# A Nanobody at the Helical Face of an LprI-like Domain

An aspartate stood exposed on one of the target's helices, with a glutamine a turn to one side and an asparagine a turn to the other. This polar strip belonged to a lysozyme inhibitor LprI-like N-terminal domain-containing protein from Roseobacteraceae, and the binder set against it was a nanobody (VHH) of 121 residues.

Target sequence: MRLVCMFALLAATAPSWAAAQSFPCRSEATQMELTQCAYEDWQAADAELNRAWKIVKPKADRRGQGQGLLQAQRAWLQFRDATCDAERNQYEGGTIAPMIGFACLARVTRTRTQELWQYDY

Starting nanobody: EVQLVESGGGLVQAGGFLRLSCELRGSNFLYSTPAWFRQAPGKEREFVAGMGINAKYAEFVKGRFTISRDNAKSTVYLQMSSLKPEDTAIYFCARVATPTAVDDEDWVDYWGRGTQVTVSS

Folding the sequences together gives this model.
């Protein structure tokens, strides 16, 4: 039920990126400004993750499962950095590369936040 | 391998100043969120300052210390002024994996060896 409901709810709660061009930065900005805006978007995604963590981690702790969850989160941090480095490196040497990296970090972070909410502690 | 190399510690008289430096090696400094923590003898390690997009300071050091970064040198600085004997501690450079929870040791993925700061009366 949770997986089925979560799939349906994900479709219902997804940002309207297709309708609103959900990338939050102006298309007319300079590359430097786009990179800064992508970093700020990652910062927003990171804040949401930390809010979820502050709710979910204590629940895991009360069940004696907090260390396992922390270990999973630290493994996810390694994955986040490696996968976004791989994405950024497709543009190595270009001025767009840092923006691509931060956009990836934001996207992967929002996905992880959804996963944290799915834990049933 | 990621390495954090601190320097600039030492003995100084109360009211004096020091500048601590930390070079980040073996990682993309652009993604890094550097921070300073300190540990006085017999006390728990505590947050001093961190540098995501904006600087964040522990309440006890705000106004006396300034954190800054030089991306070209992959280096973060802690300019310490108006030093007090209670500032005596080992100061650790840290890399925090998140830009918004810079004061949370759970998110520190790499620590420096530390540099001693001693403030005499």
């Amino acid at each position: 039920m949770r997986l089925v409901c979560m799939f349906a709810l994900l479709a219902a709660t997804a940002p309207s990126w297709a309708a609103a061009q959900s990338f939050p930065c102006r298309s007319e900005a300079t590359q430097m400004e786009l990179t800064q805006c992508a970093y700020e978007d990652w910062q927003a995604a990171d804040a949401e993750l930390n809010r979820a963590w502050k709710i979910v981690k204590p629940k895991a702790d009360r069940r004696g499962q907090g260390q396992g969850l922390l270990q999973a989160q630290r493994a996810w941090l390694q994955f986040r950095d490696a996968t976004c480095d791989a994405e950024r490196n497709q543009y190595e040497g270009g001025t767009i590369a840092p923006m691509i990296g931060f956009a990836c970090l934001a996207r992967v972070t929002r996905t992880r936040t959804q996963e944290l909410w799915q834990y049933d502690y | 391998e990621v390495q954090l190399v601190e320097s600039g510690g030492g003995l100084v008289q109360a009211g004096g100043f020091l500048r601590l430096s930390c070079e980040l090696r073996g990682s993309n400094f652009l993604y890094s969120t550097p921070a300073w923590f300190r540990q006085a003898p017999g006390k728990e390690r505590e947050f001093v300052a961190g540098m995501g997009i904006n600087a964040k300071y522990a309440e006890f050091v705000k106004g006396r210390f300034t954190i800054s970064r030089d991306n070209a040198k992959s280096t973060v600085y802690l300019q310490m002024s108006s030093l007090k004997p209670e500032d005596t501690a080992i100061y650790f450079c840290a890399r925090v994996a998140t830009p918004t929870a810079v004061d949370d040791e759970d998110w520190v993925d790499y620590w420096g060896r530390g540099t001693q700061v001693t403030v005499s009366s």

Every structure and outcome here came from computational prediction, and none from laboratory measurement. Residues are numbered sequentially along each chain, without an antibody numbering scheme.

At the start, the nanobody's CDR3 loop supplied most of the interface, reaching from the target's Gln43, Asp46 and Asn50 across to its Leu77, Arg80 and Asp81. Tyr31 of CDR1 lay against the target's Phe102 and Leu105, and Ile53 of CDR2 met its Gln43.

## 1. Glutamine in place of Trp107

Of the two, the starting design and the variant with glutamine in place of Trp107, the better predicted binder was the starting design. This CDR3 tryptophan had rested against the target's Trp53, Gln73 and Leu77 and hydrogen-bonded to its Asn50. Glutamine only grazed Asn50 and Trp53, and the neighbouring binder residue, Asp106, lost its backbone hydrogen bond to the target's Arg74. A small amide probably could not cover so broad a hydrophobic patch, and the tryptophan stayed.

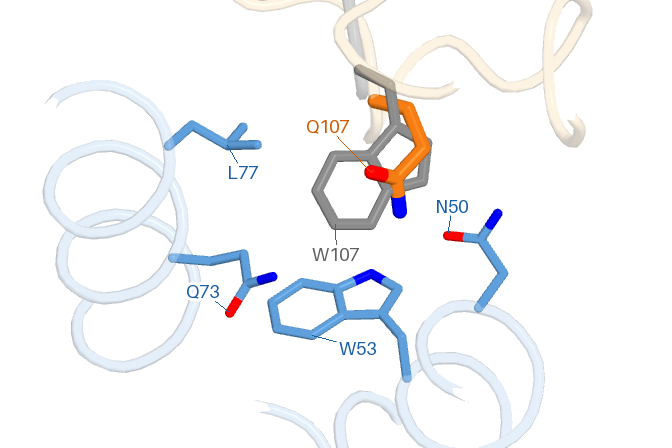
Glutamine (orange) in place of Trp107 (gray), with the target's Asn50, Trp53, Gln73 and Leu77 in blue. The close-ups each come from a single predicted structure, whose polar contacts are dashed; the discussion ignores those that don't recur across predictions.

## 2. Arginine in place of Asn28

For this binder, arginine in place of Asn28 in CDR1 was predicted to make little difference to binding. Asparagine had scarcely reached the target's Arg88. Arginine lay against both that residue and the target's Asp85, forming a salt bridge with the latter. Repulsion between the arginines may have cancelled the attraction, and the mutation was not kept.

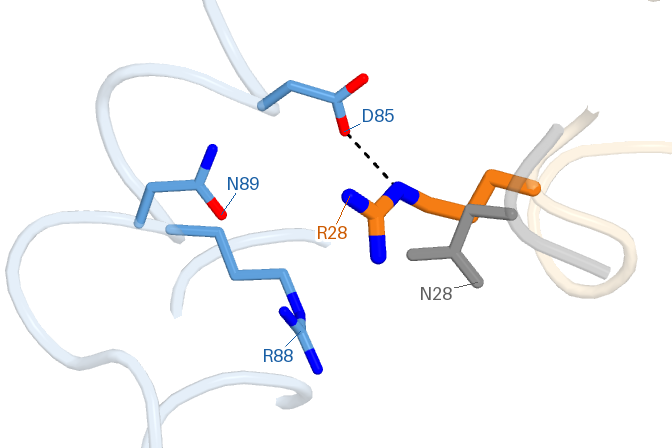
Arginine in place of Asn28, with the target's Asp85, Arg88 and Asn89.

## 3. Valine in place of Thr100

The computed effect of valine in place of Thr100, in CDR3, was neutral for binding. Valine has threonine's shape without its hydroxyl, so the side-chain hydrogen bonds to the target's Asp46 and Asn50 disappeared. The backbone bond to Asp46 survived, however, and packing spread to the target's Gln43, which may have compensated. Threonine was retained.

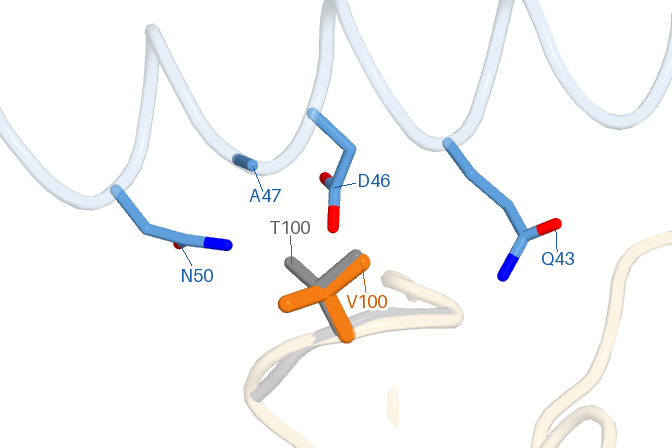
Valine in place of Thr100, with the target's Gln43, Asp46, Ala47 and Asn50.

## 4. Aspartate in place of Thr98

With aspartate in place of Thr98 in CDR3, the complex was predicted to be far less stable. Threonine had hydrogen-bonded to the target's Asp46 and Asn50. The variant could not be placed reliably on the target, so its contacts were unknown, but a carboxylate facing Asp46 would plausibly bring repulsion while removing a hydrogen-bond donor. The mutation was discarded.

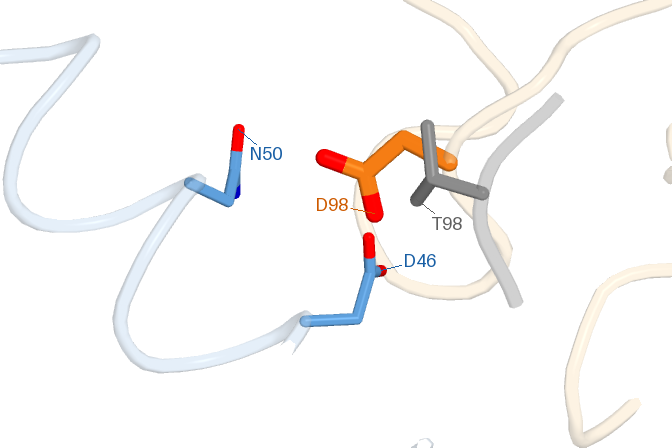
Aspartate in place of Thr98, with the target's Asp46 and Asn50.

## 5. Valine in place of Ala97

The variant with valine in place of Ala97 behaved, in prediction, as a binder equivalent to the starting design. Either CDR3 residue leaned on the target's Leu77 and bonded through its backbone to the target's Arg80, an interaction that needs no particular side chain. The binder's Tyr31 gained some packing, without evident benefit, and alanine remained.

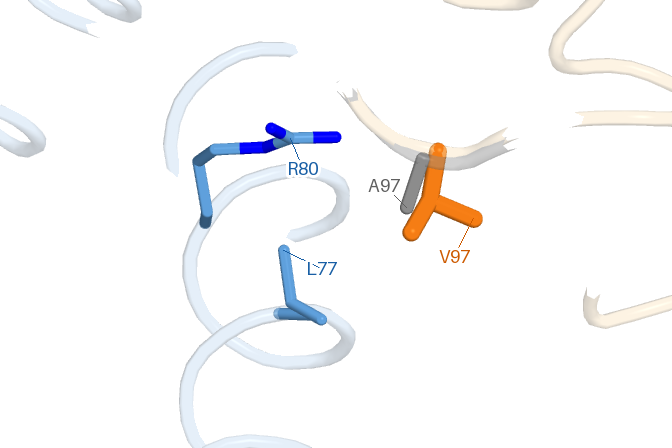
Valine in place of Ala97, with the target's Leu77 and Arg80.

## 6. Arginine in place of Thr100

Arginine in place of Thr100 fell far short of the starting design in predicted binding. Threonine had fitted against the target's Asp46 and Ala47, bonding to Asp46 and Asn50, whereas no trustworthy arrangement emerged for the variant. A positive charge might seem to suit Asp46, but the long side chain probably lacked room. It was rejected.

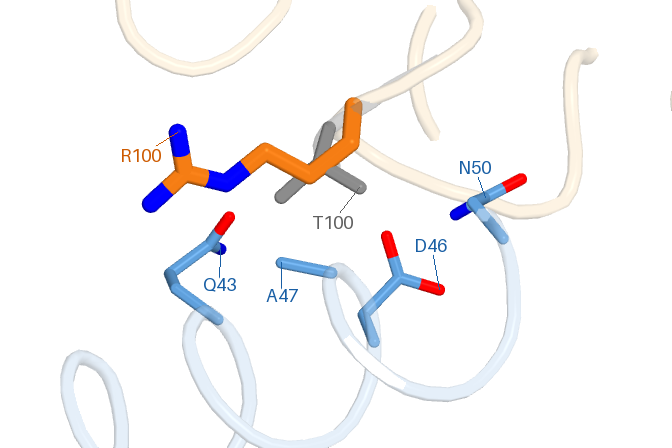
Arginine in place of Thr100, with the target's Gln43, Asp46, Ala47 and Asn50.

## 7. Glycine in place of Ile53

Between the starting design and the variant with glycine in place of Ile53, the better predicted binder was the variant. Isoleucine had rested on the target's Gln43. Glycine instead made a backbone hydrogen bond to the target's Tyr39, and the backbone of the binder's Gly52 bonded to both Tyr39 and Gln43. Farther away, the binder's Tyr31 gained a hydrogen bond to the target's Arg88. Removing a branched side chain apparently let the CDR2 main chain settle against the helix. This became the best design so far.

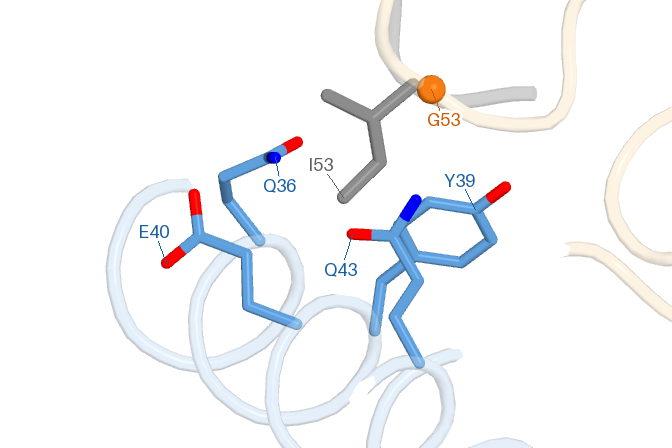
Glycine in place of Ile53, with the target's Gln36, Tyr39, Glu40 and Gln43.

## 8. Tryptophan in place of Leu30

Tryptophan in place of Leu30, in CDR1, neither helped nor hindered predicted binding appreciably. Leucine had touched the target's Pro98 and Phe102, and tryptophan kept Phe102 while exchanging Pro98 for Arg88. The binder's Tyr31 meanwhile lost its hydrogen bond to that arginine. The larger ring seemed merely to trade contacts, and leucine stayed.

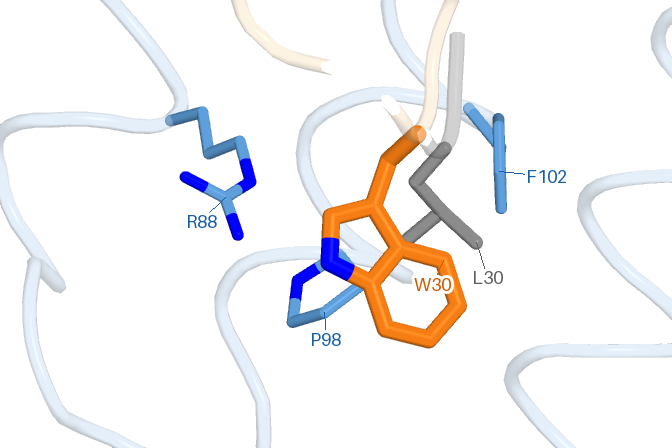
Tryptophan in place of Leu30, with the target's Arg88, Pro98 and Phe102.

## 9. Serine in place of Thr98

The computed effect of serine in place of Thr98 was strongly favorable for binding. In the design carrying Gly53, threonine only brushed the target's Asp46 and Asn50, and serine restored hydrogen bonds to both. Without the methyl group, the hydroxyl was probably freer to turn toward its partners. Elsewhere, the binder's Tyr31 gained contact with the target's Pro98, while its Gly52 lost the bond to the target's Tyr39 and its Thr100 drew away from the target's Ala47. Ser98 was carried forward with Gly53.

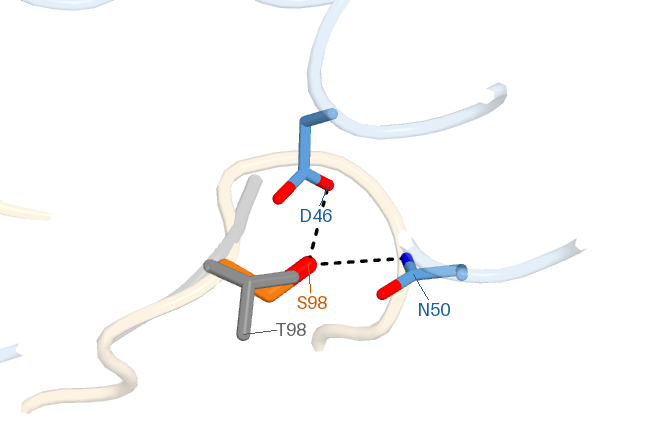
Serine in place of Thr98, with the target's Asp46 and Asn50.

## 10. Glutamine in place of Gly53

With glutamine in place of Gly53, the modelled complex was about as stable as before. The backbone bond to the target's Tyr39 gave way to packing against that residue and a hydrogen bond to the target's Gln43, and the binder's Tyr31 shifted its contacts. A flexible polar side chain could apparently repay what it displaced, but no more. Glycine was kept.

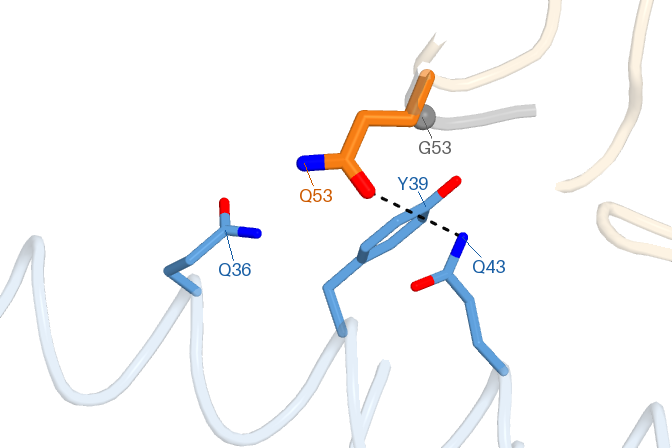
Glutamine in place of Gly53, with the target's Gln36, Tyr39 and Gln43.

## 11. Valine in place of Thr100, alongside Gly53 and Ser98

The variant with valine in place of Thr100 behaved, in prediction, as a severely compromised binder beside the best design so far. Valine still touched the target's Gln43 and Asp46, but it lost the side-chain bonds to Asp46 and Asn50 and, unlike in step 3, the backbone bond to Asp46 as well. With Gly53 and Ser98 present, the loop may have depended more on this hydroxyl to hold its position. A mutation once tolerated had become costly, and threonine stayed.

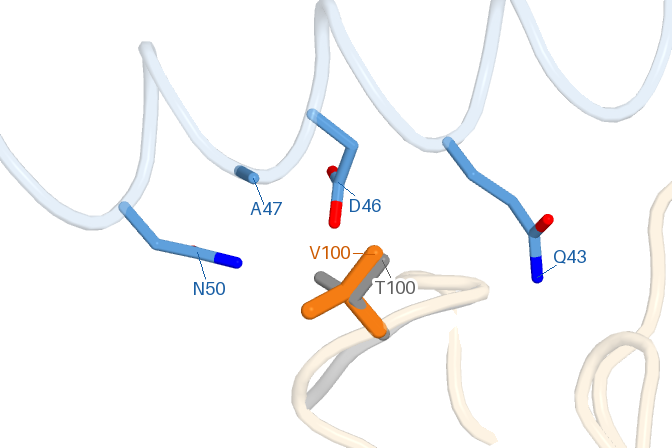
Valine in place of Thr100, with the target's Gln43, Asp46, Ala47 and Asn50.

## 12. Valine in place of Asp106

Valine in place of Asp106, in CDR3, outperformed the best design so far in predicted binding. By this stage the aspartate made only glancing contact with the target's Arg74, despite their opposite charges. With valine, the backbone hydrogen bond to Arg74 seen in the starting design returned. The branched side chain may have favored a main-chain shape suited to that bond. Val106 joined Gly53 and Ser98.

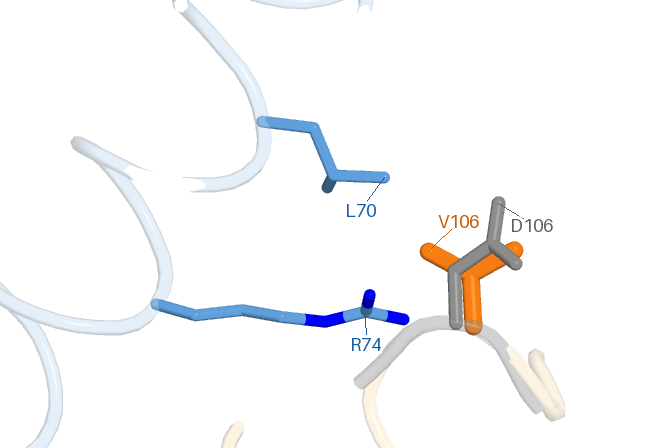
Valine in place of Asp106, with the target's Leu70 and Arg74.

## 13. Tyrosine in place of Gly53

Of the best design so far and its variant with tyrosine in place of Gly53, the former was the better predicted binder. Tyrosine kept the backbone bond to the target's Tyr39, lay against its Gln36 and Tyr39, and hydrogen-bonded to Gln36. Yet the binder's Gly52 and Pro99 both lost their backbone bonds to the target's Gln43. Accommodating the ring probably cost more nearby than it gained locally, and the mutation was dropped.

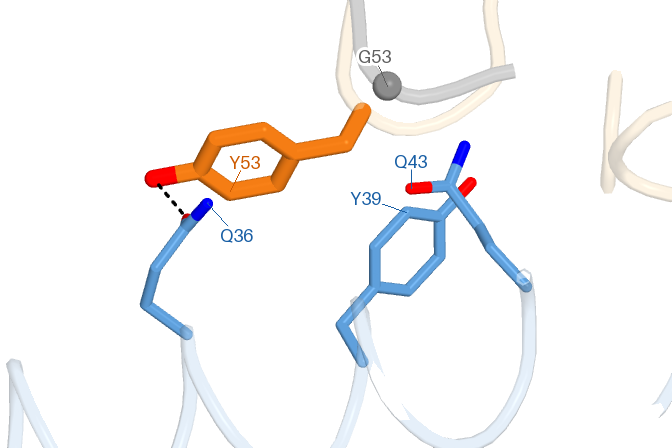
Tyrosine in place of Gly53, with the target's Gln36, Tyr39 and Gln43.

## 14. Aspartate in place of Gly52

For this binder, aspartate in place of Gly52 in CDR2 was predicted to hinder binding. Glycine had bonded through its backbone to the target's Gln43, whereas aspartate hardly met either Gln43 or Tyr39. The binder's Tyr31 also lost its hold on the target's Arg88 and Pro98, though it gained Leu105. A charged side chain here likely kept the main chain from approaching closely, so glycine remained.

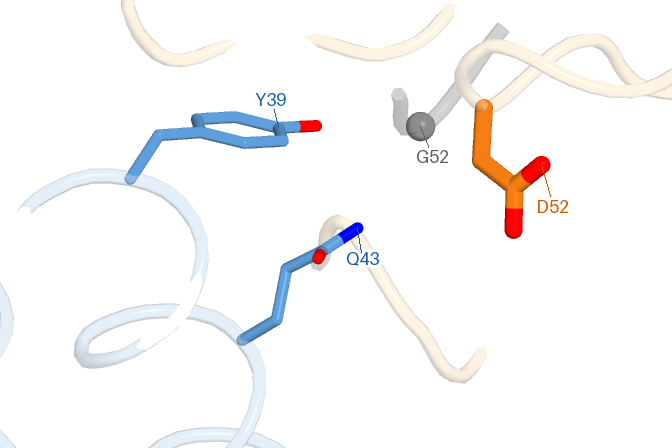
Aspartate in place of Gly52, with the target's Tyr39 and Gln43.

## 15. Valine in place of Pro99

The computed effect of valine in place of Pro99, in CDR3, was unfavorable for binding. Valine preserved the packing against the target's Trp42, Gln43 and Asp46 and added Tyr39, but the backbone bond moved from Gln43 to Asp46. The binder's Tyr31 also lost its bond to the target's Arg88. Proline's rigid ring may have mattered for shaping the loop between Ser98 and Thr100, and it was retained.

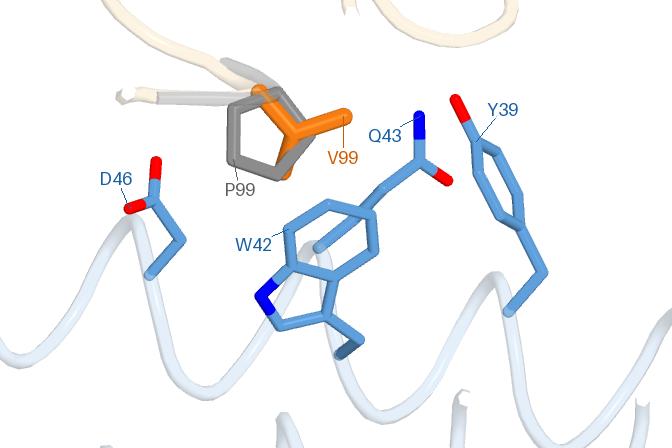
Valine in place of Pro99, with the target's Tyr39, Trp42, Gln43 and Asp46.

## 16. Lysine in place of Ser98

With lysine in place of Ser98, the complex was expected to be far less stable. The hydroxyl that had bonded to the target's Asp46 and Asn50 was gone, and the prediction settled on no dependable binding geometry. Since both an acid and a base had fared badly here, size and hydrogen-bond geometry probably counted for more than charge. Serine stayed.

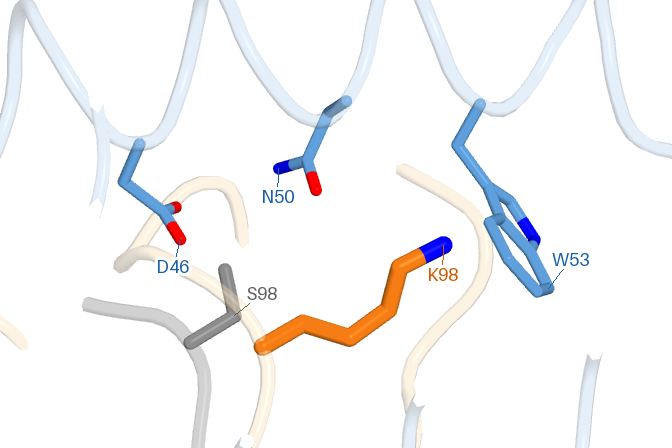
Lysine in place of Ser98, laid onto the earlier design's pose, with the target's Asp46, Asn50 and Trp53.

## 17. Glutamate in place of Leu30

Glutamate in place of Leu30 roughly matched the best design so far in predicted binding. Like leucine, it rested against the target's Pro98, and it formed no salt bridge with the target's Arg88. Together with step 8, this suggested a permissive position at the rim of the interface. The mutation was not adopted.

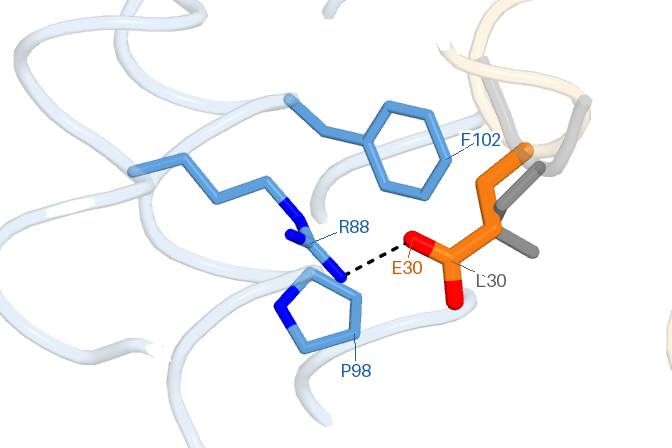
Glutamate in place of Leu30, with the target's Arg88, Pro98 and Phe102.

## The resulting design and the target's preferences

The best design overall carried glycine in place of Ile53, serine in place of Thr98 and valine in place of Asp106. It was predicted to bind far better than the starting nanobody, and its interface was modelled with confidence.

Final nanobody: EVQLVESGGGLVQAGGFLRLSCELRGSNFLYSTPAWFRQAPGKEREFVAGMGGNAKYAEFVKGRFTISRDNAKSTVYLQMSSLKPEDTAIYFCARVASPTAVDDEVWVDYWGRGTQVTVSS

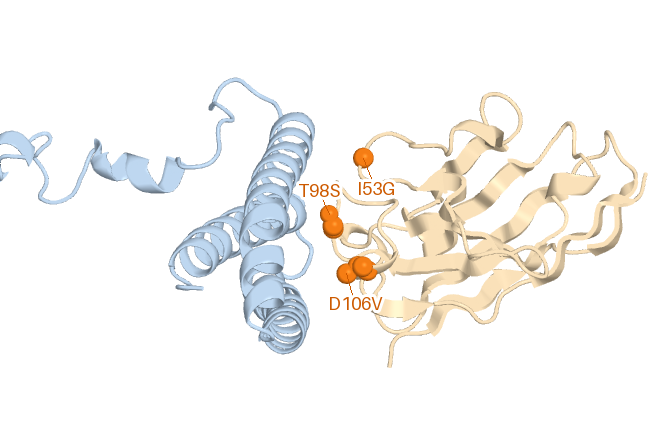
The whole final complex, with the target in pale blue, the binder in pale orange and the side chains that differ from the start as orange spheres.

The predictions favored a binder that met the target's Asp46 and Asn50 with small hydroxyl side chains, serine at position 98 and threonine at 100, with proline between them. They also favored a large aromatic at binder position 107, where tryptophan covered the target's Trp53, Leu70, Gln73 and Leu77. The binder's Tyr31, against the target's Arg88 and Phe102, and its Arg95, paired with the target's Asp81, extended the interface, although neither was tested by mutation.

Elsewhere the preference was for residues that let the backbone form hydrogen bonds: glycines at binder positions 52 and 53, facing the target's Gln43 and Tyr39, and valine at 106, facing its Arg74. Glutamine was tolerated at 53, and binder positions 28, 30 and 97 accepted the replacements tried without gain.

The predictions disfavored charged side chains at binder positions 98 and 100, even when the charge complemented the target's. They also went against aspartate at 52, isoleucine or tyrosine at 53, valine at 99, glutamine at 107 and, once Gly53 and Ser98 were present, loss of the hydroxyl at 100. On this helical face, they rewarded close backbone approach and well-placed hydroxyls more than added bulk or charge.